The surface covered by this minibinder was a mostly helical patch, nonpolar in the middle and charged around the rim, on an RNA polymerase sigma-70 domain-containing protein from Pseudomonadota. All the structures and binding effects here were computed, and none has been tested at the bench.

Target sequence: MTGGQSDPSELVEAENFAEDSMGRLHLALADLDDRSRDILERRWLLDNKSTLHELAAEYQVSAERIRQLEANALKKLRAAMVA

The starting binder, 85 residues long: NSAERARRLARRMALIAYLYFLDRNPGMSEKMSDRLLRRLKKRAEKLPPMSDQAIRNESMKLVKALAAELAAEDEDEDEDEDEDD

Folding the sequences together gives this model.
């Protein structure tokens, strides 16, 4: 009598995790400002990754600044995924 | 090309696994989490093509394994100039 009740909640969460997580990532990325999203995509998600120096030259900022922008973008992304 | 699509999926799933791992491990320092992300970025490129469900499971396993490796190691990993390119 009890075995079937515990399984449905675990199965639903696993399925929701996979589908909801991809959708959540997409929405969270879209909610970032254009620069933050571009940095994350070009540093992490795209096939042809960019170096810190390449992005720094393009945005005319220091490589350290790009690193900070990437870290801040990841913080925002994490907050959106958890909310 | 289907191999390229699989790699894009793997990168997204690896990032998702990383973010959920951080949420479940709030005591992890920013320095350690950055090192984890860098290693995960390199290792996600080496994942073979697999189903969506398998990629999710392997990504979660990979993040946990890398975090354990970092916790067991000193900070002197090779890092000879990330901006070499």
């Amino acid at each position: 009598m009890t075995g079937g009740q515990s399984d449905p909640s675990e199965l639903v969460e696993a399925e929701n995790f996979a589908e909801d997580s991809m959708g959540r990532l997409h929405l969270a990325l879209a909610d970032l400002d254009d620069r933050s999203r571009d940095i994350l995509e070009r540093r992490w998600l795209l096939d042809n990754k960019s170096t810190l120096h390449e992005l720094a030259a393009e945005y005319q900022v220091s490589a350290e600044r790009i690193r900070q922008l990437e870290a801040n973008a990841l913080k925002k992304l994490r907050a959106a995924m958890v909310a | 090309n289907s191999a390229e699509r699989a790699r894009r999926l793997a990168r997204r799933m690896a990032l998702i696994a990383y973010l959920y791992f951080l949420d479940r491990n709030p005591g992890m320092s920013e320095k350690m989490s950055d090192r984890l992300l860098r290693r995960l970025k390199k290792r996600a490129e080496k994942l073979p093509p697999m189903s969506d469900q398998a990629i999710r499971n392997e990504s979660m396993k990979l993040v946990k394994a890398l975090a354990a490796e970092l916790a067991a190691e000193d900070e002197d990993e090779d890092e000879d100039e990330d901006e070499d390119d």

Each trial was made from, and compared with, the best design so far, called the parent.

Trial 1 combined R to L at position 12, L to T at position 22 (both helix 1) and K to I at position 41 (helix 2). R12 had rested against target M22 and L25, and L22 against target R78. K41 had touched target W44 and hydrogen-bonded to the backbone of target R43, near its positive charge. The binder with these substitutions was predicted to outbind the parent by a wide margin, and it became the new parent. L12 kept the old contacts and added target L45, T22 hydrogen-bonded to target R78, and I41 grazed target W44 and K49. Binder R8 also gained a salt bridge to target E41. Putting leucine among nonpolar neighbors and easing charge repulsion plausibly helped, though no substitution was tested alone.

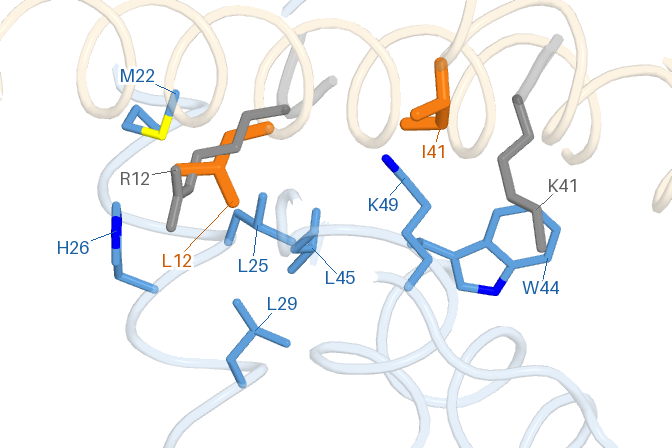
R to L at position 12 and K to I at position 41 near target M22, L25, W44 and L45, with old side chains gray, new ones orange and target residues blue. Dashes in these pictures mark polar contacts in a single prediction; the discussion ignores those that don't recur across predictions.

Trial 2 made L to Q at position 19, D to Q at position 23 and N to R at position 57. On helix 1, L19 had contacted target L77 and R78, and D23 target R78 and V82; N57, on helix 3, had no regular partner. Predicted affinity fell sharply versus the parent. The binder shifted, with Q19 hydrogen-bonding to the backbone of target L74, Q23 losing target V82, and R57 forming a salt bridge with target E15. A polar amide may have suited the leucine's greasy site poorly, but the other substitutions could share the blame.

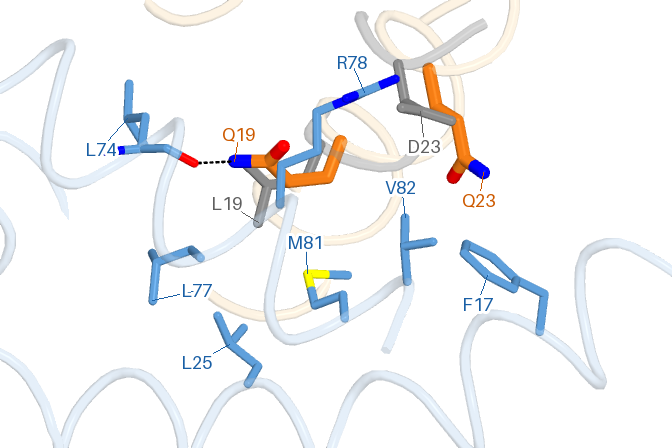
L to Q at position 19 and D to Q at position 23, with target L74, L77, R78 and V82.

Trial 3 was R to F at position 7, where the helix 1 arginine had formed a salt bridge with target D47. The substitution was predicted to disfavor complex formation. F7 still lay against that aspartate, but a neutral ring cannot replace an ion pair, which probably explained the loss.

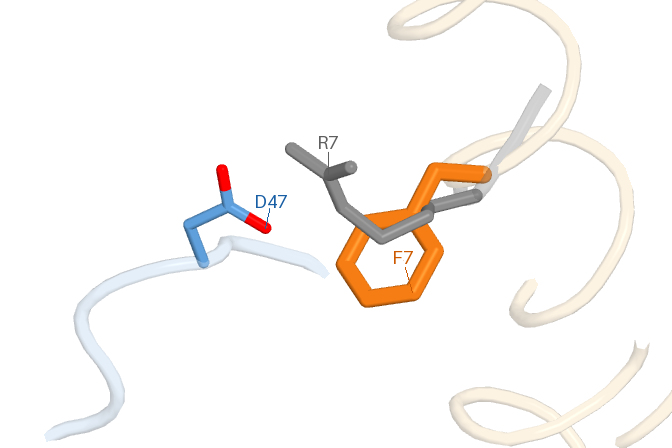
R to F at position 7, beside target D47.

Trial 4 brought together R to S at position 7, M to I at position 13 and I to S at position 55. R7 had paired with target D47 and M13 had leaned on target M22, while I55 had no lasting target contact. This binder underperformed the parent in the predictions. Neither serine engaged the target, and I13 only brushed target M22. The missing salt bridge fitted the previous result, although looser packing or a less stable helix 3 could also have contributed.

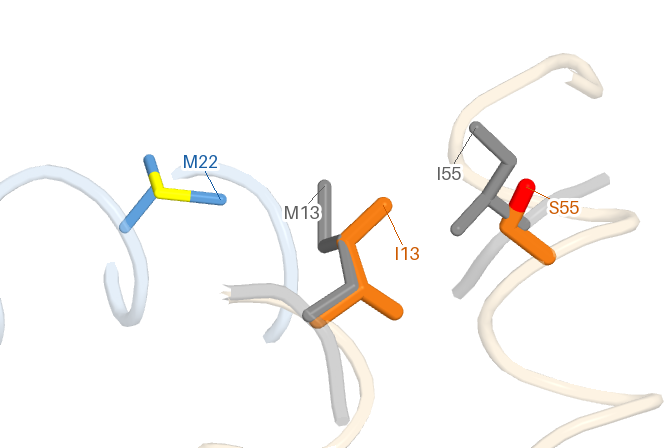
M to I at position 13 and I to S at position 55, with target M22.

Trial 5 was L to P at position 15, a helix 1 residue that had touched target L25. Computed affinity dropped far below the parent's, and the binder could not be placed reliably on the target. Proline lacks the backbone NH a helix needs, so it may have distorted helix 1 as well as removing the leucine contact.

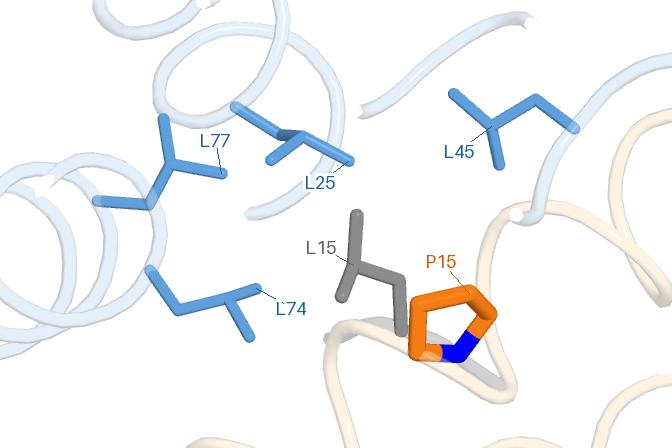
L to P at position 15, with the variant laid onto the parent's pose near target L25, L45, L74 and L77.

Trial 6 changed the same neighbor of target L25, this time by L to A at position 15. The substitution was expected to strongly disfavor complex formation. A15 made no consistent contact with the target. Since alanine is comfortable in helices, this suggested that the leucine's nonpolar bulk mattered in itself.

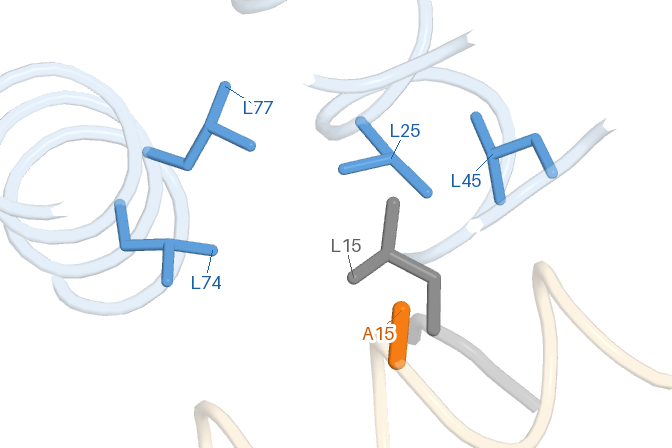
L to A at position 15, facing target L25, L45, L74 and L77.

Trial 7 was R to K at position 38, where the helix 2 arginine had lain against target W44. The binder with lysine roughly matched the parent in predicted binding and was not carried forward. K38 touched the same tryptophan, so either long, positive side chain seemed adequate.

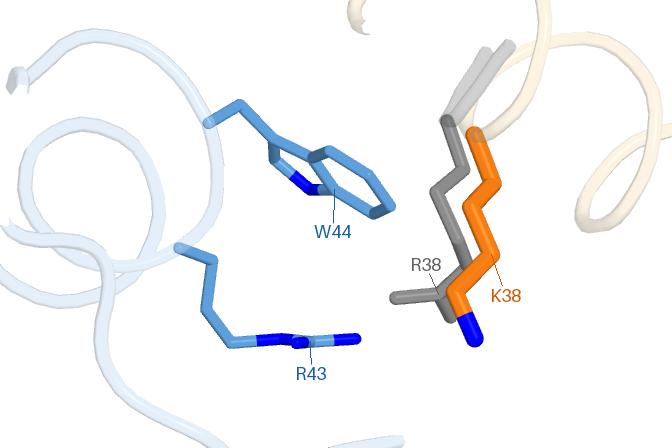
R to K at position 38, with target R43 and W44.

Trial 8 made three helix 1 substitutions: Y to R at position 18, L to M at position 19 and T to I at position 22. Y18 had touched target L74, L19 had touched target L77 and R78, and T22 had hydrogen-bonded to that arginine. Modeled affinity was greatly diminished versus the parent. No trustworthy bound arrangement emerged, leaving no new contacts to explain why. Added positive charge near target R78 and loss of the threonine hydroxyl were both possible causes.

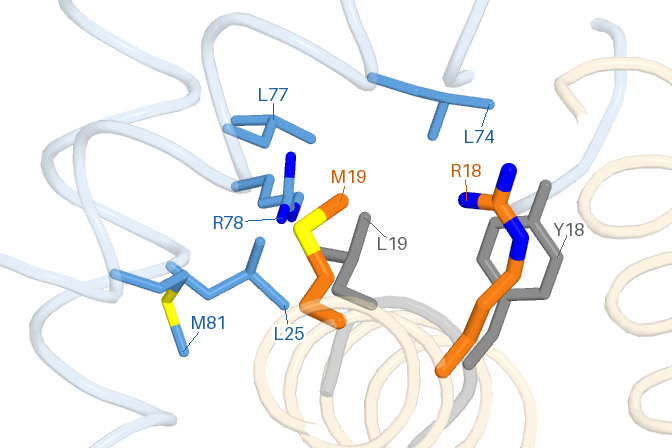
Y to R at position 18 and L to M at position 19, near target L74, L77 and R78.

Trial 9 was N to L at position 57, which had lacked a regular target partner. By prediction, this left complex formation essentially unaffected, so the parent stayed. L57 merely skimmed target E10 and A14, probably too lightly to matter.

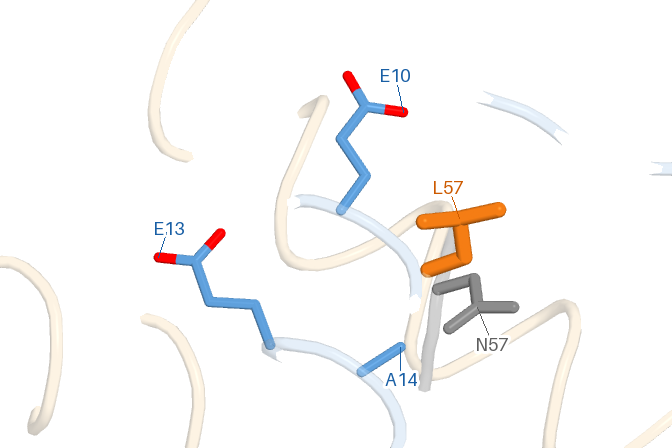
N to L at position 57, with target E10, E13 and A14.

Trial 10 was R to Y at position 56, where the helix 3 arginine had contacted target F17. The binder with tyrosine was predicted to outbind the parent and replaced it. Y56 sat against both target F17 and A18, although binder I16 lost its contact with F17. An aromatic ring likely suited this nonpolar spot better than a charged side chain.

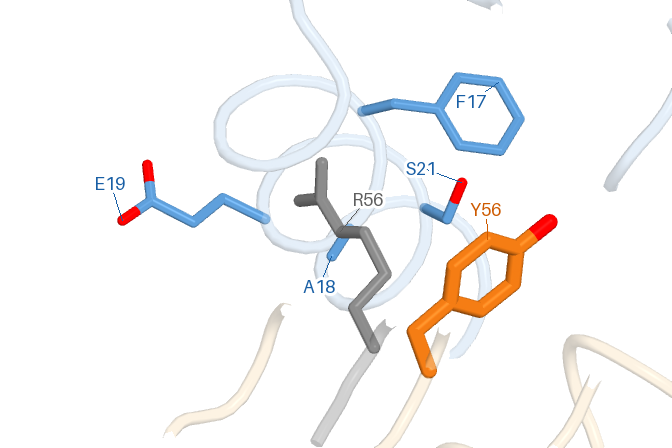
R to Y at position 56, near target F17 and A18.

Trial 11 was I to V at position 16, on helix 1, where isoleucine had touched target S21, M22, L25 and M81. Computed affinity was retained, and the parent kept its isoleucine. V16 lost target M22 but held the rest, suggesting room for a slightly smaller branched residue.

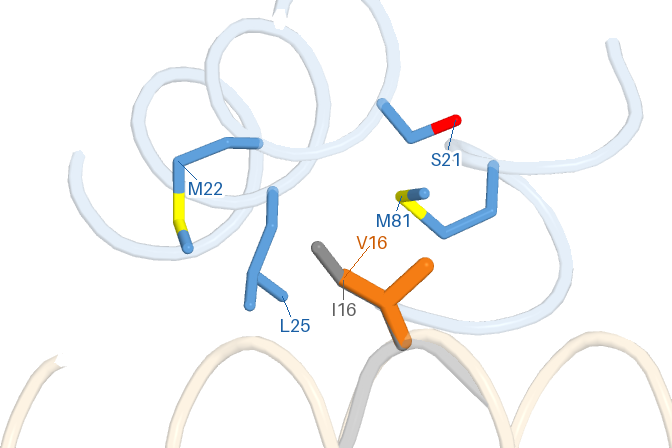
I to V at position 16, among target S21, M22, L25 and M81.

Trial 12 combined Y to S at position 20, R to K at position 38 and D to E at position 84. Y20, on helix 1, had contacted target F17, M81 and V82 and hydrogen-bonded to target S21. R38 had touched target W44 near target R43, and D84, in the tail, had no steady partner. Together the substitutions were predicted to disfavor complex formation. K38 still met the tryptophan, while neither S20 nor E84 engaged the target. Losing the tyrosine was the likeliest cause, since K38 alone had been neutral in an earlier parent, but it was not isolated.

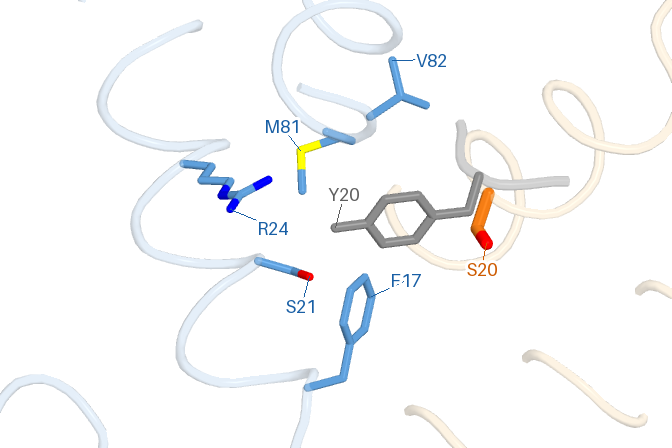
Y to S at position 20, with target F17, S21, M81 and V82.

Trial 13 was L to E at position 19, the leucine lying against target L77 and R78. The binder with glutamate was predicted to underperform the parent. E19 formed a salt bridge with target R78 but left L77, and the binder shifted, separating its L12, L15 and I16 from target M22, L25 and S21, respectively. The ion pair apparently did not repay the disturbed packing.

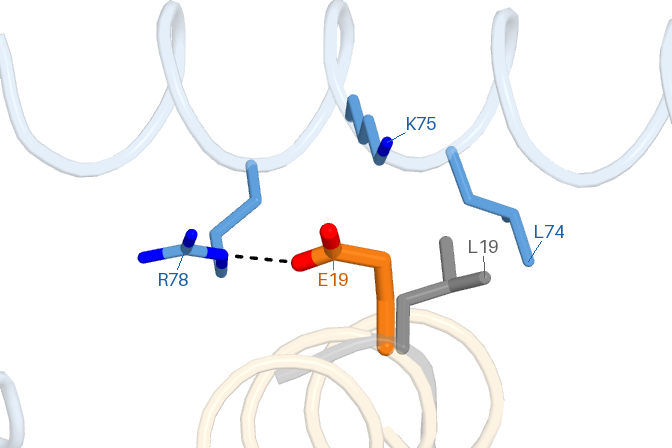
L to E at position 19, with the parent laid onto the new pose near target L74, K75 and R78.

Trial 14 was D to I at position 34, where the helix 2 aspartate had sat near the likewise negative target E70. The substitution was predicted to favor complex formation and was carried forward. I34 settled against target W44, while binder E30 and Q53 gained contacts with target A71 and A18, respectively. Exchanging charge repulsion for nonpolar contact was the probable benefit.

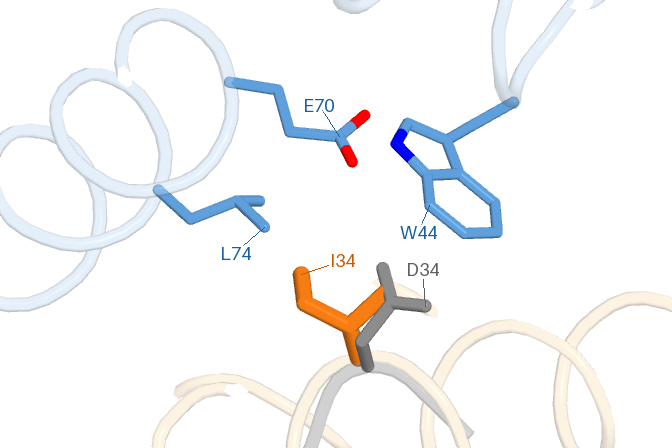
D to I at position 34, with target W44, E70 and L74.

Trial 15 was R to N at position 7, the salt-bridge partner of target D47. Predicted affinity diminished versus the parent. The shorter, neutral N7 scarcely reached the aspartate, again pointing to the value of arginine's charge and length.

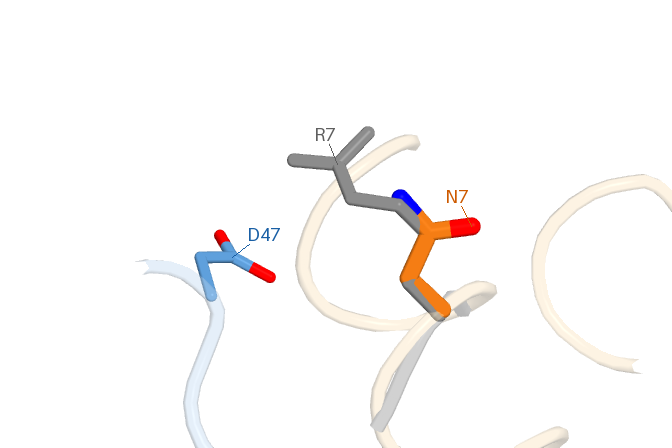
R to N at position 7, beside target D47.

Trial 16 was E to S at position 4, where the helix 1 glutamate had put negative charge near target D47. The binder with serine about matched the parent in modeled binding and was not kept. S4 hydrogen-bonded to that aspartate, and the contacts did not explain why this brought no clear gain.

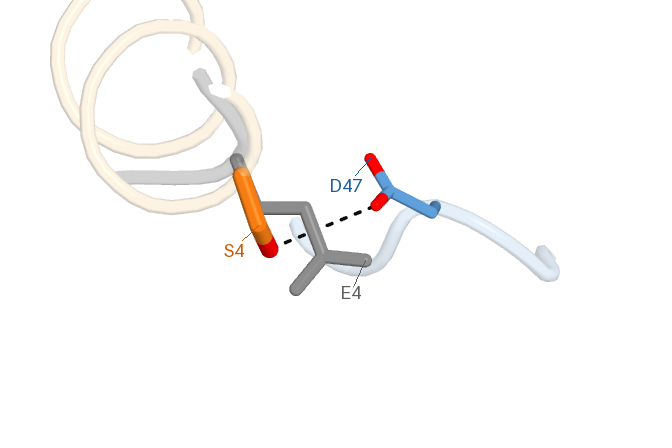
E to S at position 4, beside target D47.

The best design overall came from trial 14. It carried L12, T22, I34, I41 and Y56 and was predicted to bind far better than the start.

Its sequence: NSAERARRLARLMALIAYLYFTDRNPGMSEKMSIRLLRRLIKRAEKLPPMSDQAIYNESMKLVKALAAELAAEDEDEDEDEDEDD

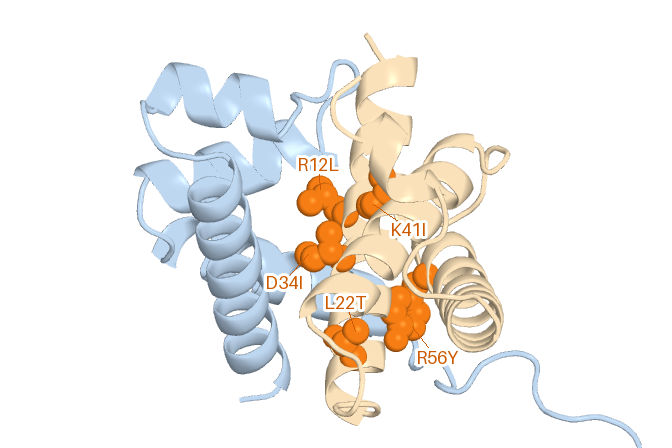
The whole final complex, with the target pale blue, the binder pale orange and side chains that differ from the start as orange spheres.

For this target, the predictions favored a nonpolar face on binder helix 1, with L12, L15, I16 and L19 covering target M22, L25, L45, L77 and M81, and valine tolerated at position 16. Around that core they favored aromatic residues at binder positions 20 and 56 near target F17, a nonpolar residue at 34 against target W44, and arginine at 7 to pair with target D47. Threonine at 22 and isoleucine at 41 were supported only as part of a combination, while positions 4, 38 and 57 tolerated the single substitutions tried. The predictions argued against shrinking binder L15 or replacing it with proline, making position 19 polar, removing the charge at 7, placing an acid near target E70 and, less certainly, trimming the ring from position 20.